Q: The target is Na(+)/H(+) antiporter subunit E from Gammaproteobacteria: MPALAGYAQRLPRLVRFVGFFLKELVLANWKVSYDIVTPPWYMKPGVIAMPLEARTEIEIAFVANLISLTPGTLSLDVSDDRRVLYIHAMFLDDEPALRRSLAELERRALALFR

The starting design is a 75-residue minibinder: EKFKLIKEKKFGDGNITEIIYKKDENTLLRIYKSKRGNVLYELTYKIGNFYFIFIIFISKDGFVMFKFYIFFFDN

The predicted pose of the binder on its target:
């Protein structure tokens, strides 16, 4: 019973995470479609440094892979101290908004482990 | 025409190096190298109102990821 209840609680969190991630993929694709009708200088690609809340190897790998699967972003590498993830982003026109979106993705991803 | 080096810049205390080459007004190549050996190539090619962006990421371990974008602008 208790072990079954533990798995039952993890399943709704997983379903919620999958739903959130699919929503973020749709929103990211919508942003790309919207940028098609705007001048391309707003599509300045570049690198940002994202502070990591993830600590374990598995957590960092999971977060980095989710970011790489997200349209418009790709994880390049982690810093030597594993405190920072370097990310290639296609759209740096609103860097604060991008940083908030990535931090939220990490927060939700880490909820699956903690 | 040959690719000419335009810029080279280091980020994150040398963890990422950005190298920018330009071939002509329609072709730009950006290369991002990590300290550990990961490399990302970003080739941007403009034809008329379209921008084609080819991205190839190669990890030091041999993992490869490819992304391709097409953007259109109306001016």

Where do they meet?

A: All structures and outcomes here are computed, not measured. The binder lays its strands across target Val47, Leu74, Leu76, Tyr86, His88 and Met90. On one flank, binder Lys35 and Arg36 pair with the acidic patch of target Asp77 and Asp80. On the other, binder Lys67 and Tyr69 hydrogen-bond to the target backbone between Ser68 and Thr73. This is our initial working design.

Q: What does R30E/K35R do?

A: It ranks far worse. Binder Arg30, on strand 3, rests against target Pro45, and loop residue Lys35 forms a salt bridge with target Asp80. The variant cannot be placed reliably, so its contacts are unknown. The charge reversal at 30 is the bigger chemical change, but either substitution could be responsible.

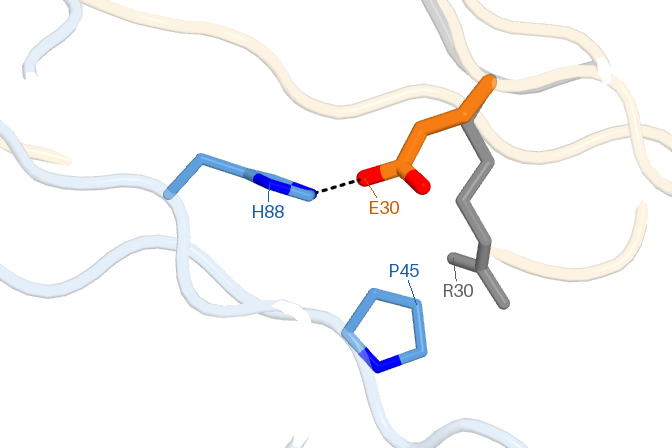
R30E near target Pro45 and His88, with the old side chain gray, the new one orange and target residues blue. Only one of the repeated predictions is pictured each time, with dashes for its possible hydrogen bonds; the text goes by what most predictions agree on, which may be fewer bonds.

Q: And Y69E/F73W?

A: Computed binding goes down sharply. On strand 6, Glu69 still touches target Met90 but lacks tyrosine's hydrogen bond to the Gly72 backbone. In the following loop, Trp73 meets target Asp35 and Pro40 instead of Thr38. Losing tyrosine's reach and ring may be the cost.

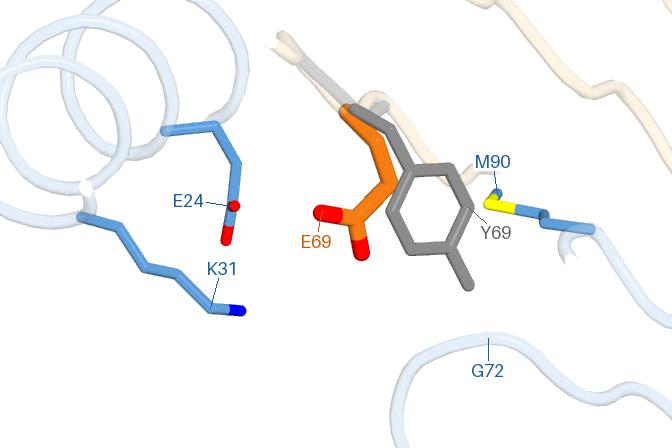
Y69E with target Glu24, Lys31, Gly72 and Met90, the old binder overlaid on the new pose.

Q: How about Y32R/F71Y?

A: It scores far below the working design. Binder Tyr32, on strand 3, covers target Val47 and His88. Arginine keeps both and adds a hydrogen bond to the Pro45 backbone, but brings charge to a largely nonpolar patch, which may be unfavorable. Tyr71, on strand 6, keeps target Phe91 and trades Met43 for Met90.

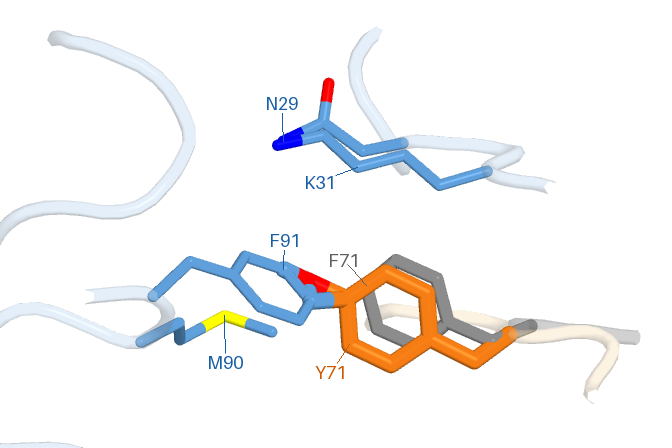
F71Y with target Asn29, Lys31, Met90 and Phe91, the old binder overlaid on the new pose.

Q: What happens with K67L/D74Y?

A: It is predicted to be deleterious. Binder Lys67, on strand 6, donates hydrogen bonds to the backbone of target Ser68, Thr70 and Thr73 while lying against Leu74. Leucine has no side-chain donor and makes no lasting contact, the likely cause. Binder loop position 74 stays off the target with either residue.

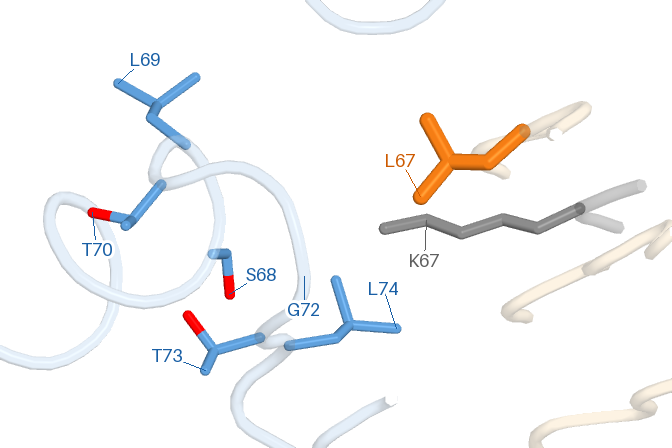
K67L beside target Ser68, Thr70, Thr73 and Leu74.

Q: What about R30Y/F73L?

A: It ranks worse. Tyr30 meets target Pro45 as arginine does, while Leu73 loses phenylalanine's contact with target Thr38. The binder also sits differently, which makes the loss hard to assign.

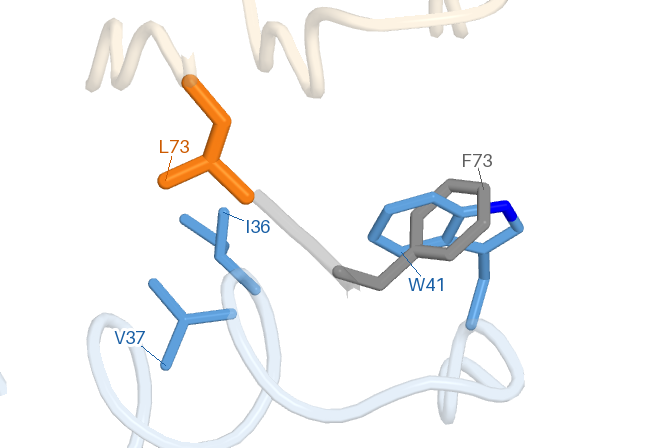
F73L with target Ile36, Val37 and Trp41, the old binder overlaid on the new pose.

Q: How does E42R/M65Q fare?

A: It is predicted to be neutral and is not kept. On strand 4, Arg42 stays against target Pro45 and exchanges glutamate's hydrogen bond to His88 for one to the Met90 backbone. On strand 6, Gln65 only grazes target Ser68 and Leu74, where methionine rests. Position 42 apparently accepts either charge.

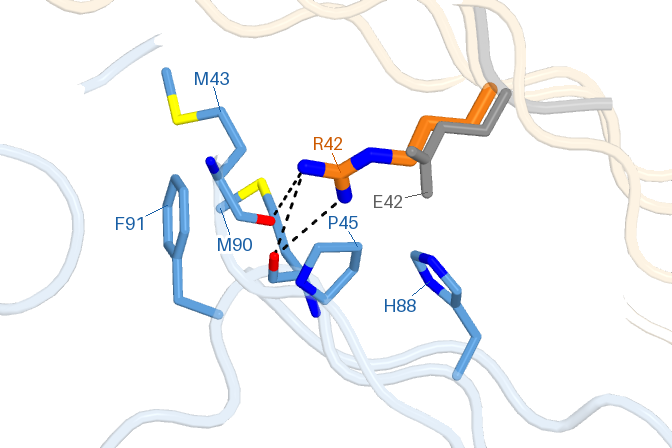
E42R among target Pro45, His88 and Met90.

Q: And I55V/F57W, both on strand 5?

A: Computed binding is about the same, so the working design stays. Val55 touches target His88 instead of Met90. Trp57 covers target Leu74 and Leu76 as phenylalanine does and adds a hydrogen bond to the Leu76 backbone, while binder Ile16 loses target Val47. Gains and losses may cancel.

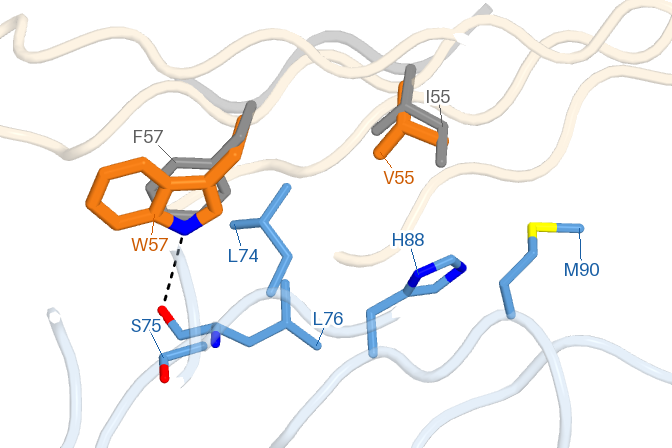
F57W and I55V facing target Leu74, Leu76, His88 and Met90.

Q: What comes of N15D/Y32M?

A: It is predicted to diminish binding greatly, and no dependable complex emerges. Binder Asn15, on strand 2, lies against target Tyr86. An aspartate there might be repelled by the nearby acidic patch, while Met32 removes the ring covering target Val47 and His88.

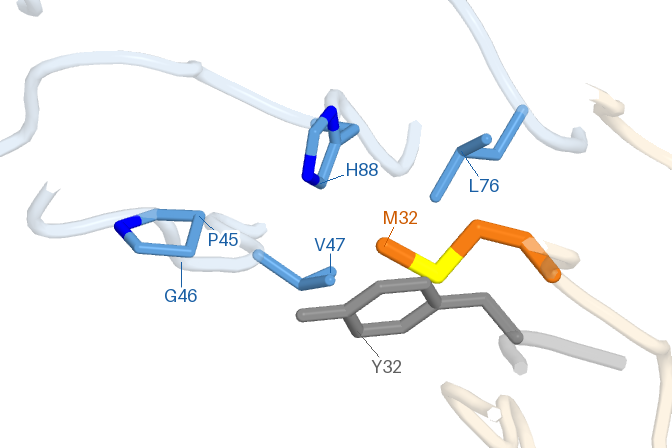
Y32M near target Val47, Leu76 and His88.

Q: What does G12F/E42Q do?

A: It ranks better and becomes the working design. Binder Gly12, in a loop, offers only a backbone hydrogen bond to target Tyr86. Phenylalanine instead spreads over target Val47, Ile48, Ala49 and Tyr86. Gln42 keeps glutamate's contacts with target Pro45 and His88. Newly buried nonpolar surface is a plausible reason, though the two substitutions are not separated.

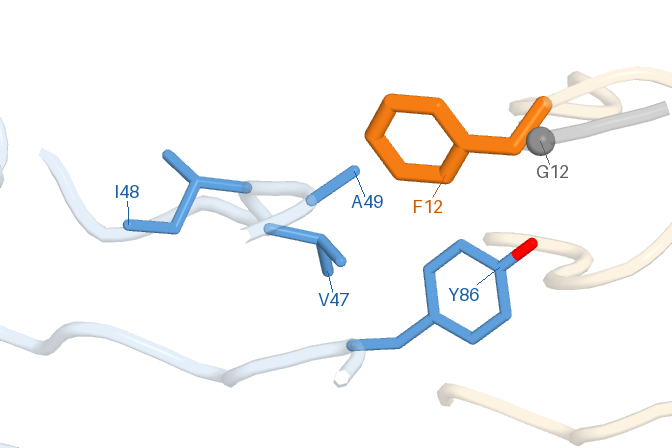
G12F beside target Val47, Ile48, Ala49 and Tyr86.

Q: How about R36S/F72Y?

A: It scores level with the working design and is not adopted. Loop residue Arg36 forms salt bridges with target Asp77 and Asp80 and hydrogen-bonds to the Val78 backbone; serine makes just a hydrogen bond to Asp77. Binder position 72 merely brushes target Ile36 either way. The salt bridges may be worth little because water competes for their charges.

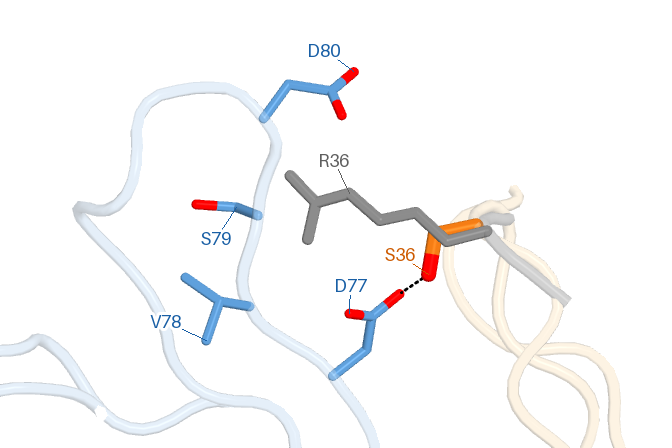
R36S beside target Asp77, Val78, Ser79 and Asp80.

Q: And Y32L/Y69R?

A: Computed binding goes down. Leu32 keeps target Val47 and His88 and adds Leu76, but binder Gln42 loses its hydrogen bond to His88, which Arg30 now engages. Arg69 keeps target Met90 without bonding to Gly72. Nonpolar bulk alone may not replace the ring at 32, or the missing Gly72 bond may be the cost.

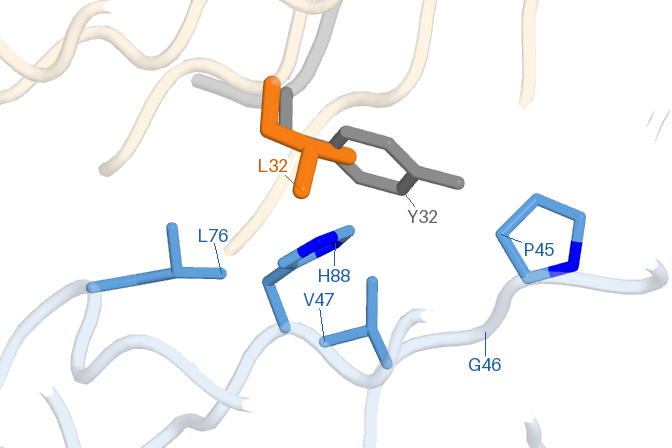
Y32L facing target Val47, Leu76 and His88.

Q: What about L40R/K67A?

A: It is predicted to be strongly deleterious, with the binder's placement left uncertain. Binder Leu40, on strand 4, sits centrally against target Leu74, Leu76 and His88. Arginine would push a charge into that greasy patch, and Ala67 cannot supply lysine's hydrogen bonds. Either could suffice.

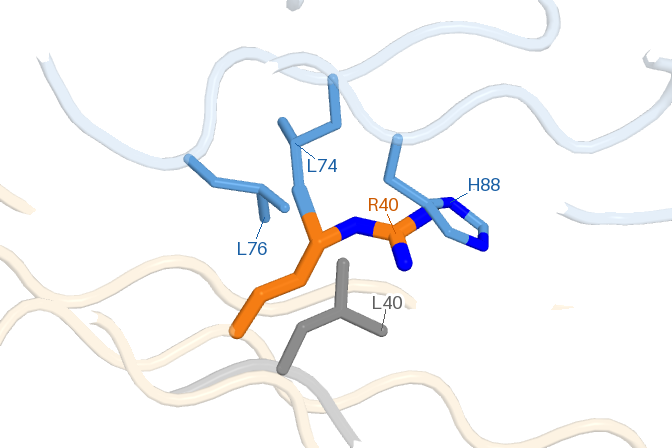
L40R near target Leu74, Leu76 and His88.

Q: How does L40I/Y69D fare?

A: It scores below the working design. Ile40 retains leucine's partners, whereas Asp69 touches target Met90 but misses the Gly72 backbone. Every replacement of binder Tyr69 so far loses that hydrogen bond, which points to position 69, though it never changes alone.

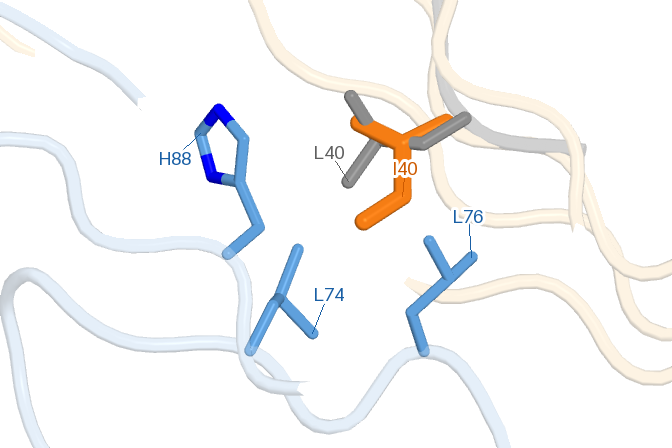
L40I against target Leu74, Leu76 and His88.

Q: What happens with F57M/F71W?

A: It ranks far worse. Met57 keeps target Leu74 and Leu76 and adds Ser75. Trp71 keeps target Ile36 and Phe91, exchanging Met43 for Asp35 and Tyr42. These contacts do not explain so large a drop.

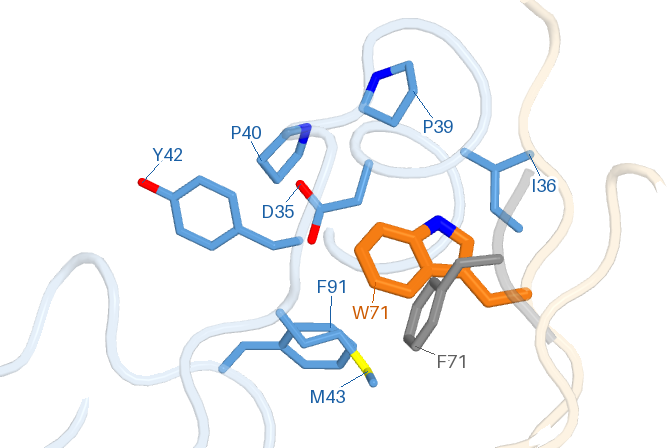
F71W among target Asp35, Ile36, Tyr42, Met43 and Phe91.

Q: And K67N/F73Y?

A: It is predicted to diminish binding. Asn67 loses lysine's backbone hydrogen bonds and hardly reaches target Leu74, which binder Met65 also leaves. Tyr73 extends its contact from target Pro40 to Thr38 and Pro39. Asparagine can donate hydrogen bonds but is probably too short here.

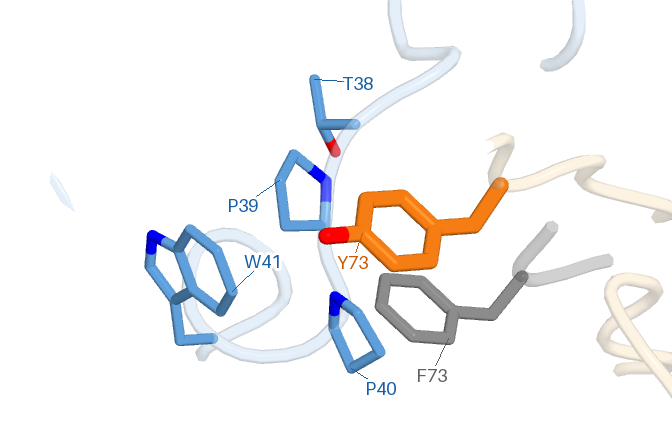
F73Y beside target Thr38, Pro39 and Pro40.

Q: What does N15Y/R30Y do?

A: It is predicted to boost binding and becomes the working design. Binder Asn15 contacts only target Tyr86. Tyrosine gives up the hydrogen bond to that residue but stays against it, reaches Ser79 and Asp80, and hydrogen-bonds to Asp80's side chain and backbone. Tyr30 keeps target Pro45, and binder Ile53 gains target Phe91. The new contacts suggest Tyr15 contributes, but it is not tested alone.

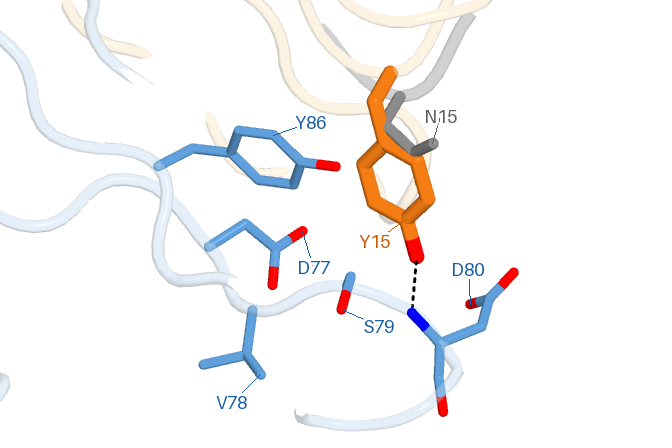
N15Y with target Ser79, Asp80 and Tyr86.

Q: How about F12G/Y15S?

A: It scores far below the working design and yields no trustworthy placement. The pair removes the rings that cover target Val47 to Ala49 and Ser79, Asp80 and Tyr86. The starting design does settle on the target with Gly12, so losing that ring is unlikely to be the whole explanation.

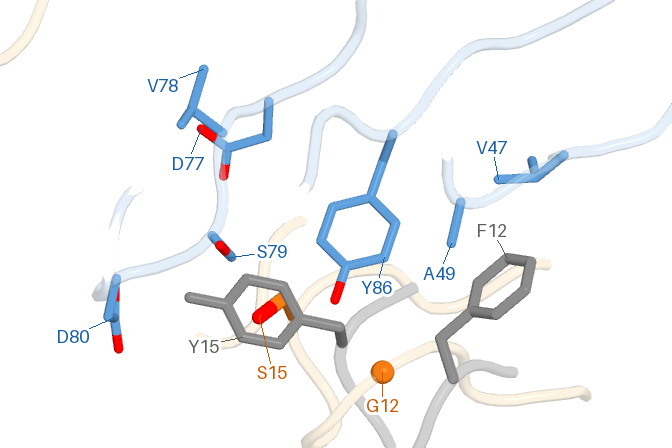
Y15S and F12G near target Val47, Ala49, Asp80 and Tyr86.

Q: Which design comes out best overall?

A: The one carrying G12F/N15Y/R30Y/E42Q. It ranks far better than the start, and its interface is predicted with confidence.

Its sequence is: EKFKLIKEKKFFDGYITEIIYKKDENTLLYIYKSKRGNVLYQLTYKIGNFYFIFIIFISKDGFVMFKFYIFFFDN

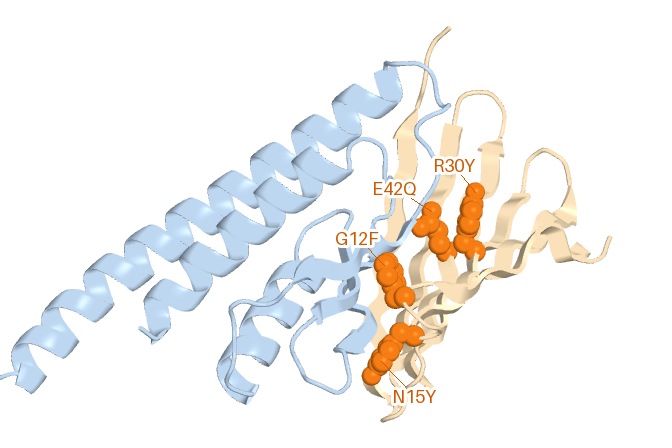
The final complex, with the target pale blue, the binder pale orange and the side chains that differ from the start as orange spheres.

Q: What does this target want from a binder?

A: The predictions favor a nonpolar center, with binder Leu40 and an aromatic at 57 over target Leu74 and Leu76, and Tyr32 over Val47 and His88. Around target Tyr86 they favor rings: binder Phe12 toward Val47 to Ala49, and Tyr15 with its hydrogen bonds to Asp80. The exposed target backbone from Ser68 to Thr73 appears to need long donors, namely Lys67 and Tyr69, with binder Phe71 nearby against target Phe91.

Binder positions 36, 42, 55 and 65 look more tolerant, and Tyr30 is accommodated beside target Pro45. The predictions argue against charge at binder positions 32, 40 and 69, shorter side chains at 67, larger rings at 71, and stripping the rings from 12 and 15 together. Because substitutions always come in pairs, each single-position preference remains an inference.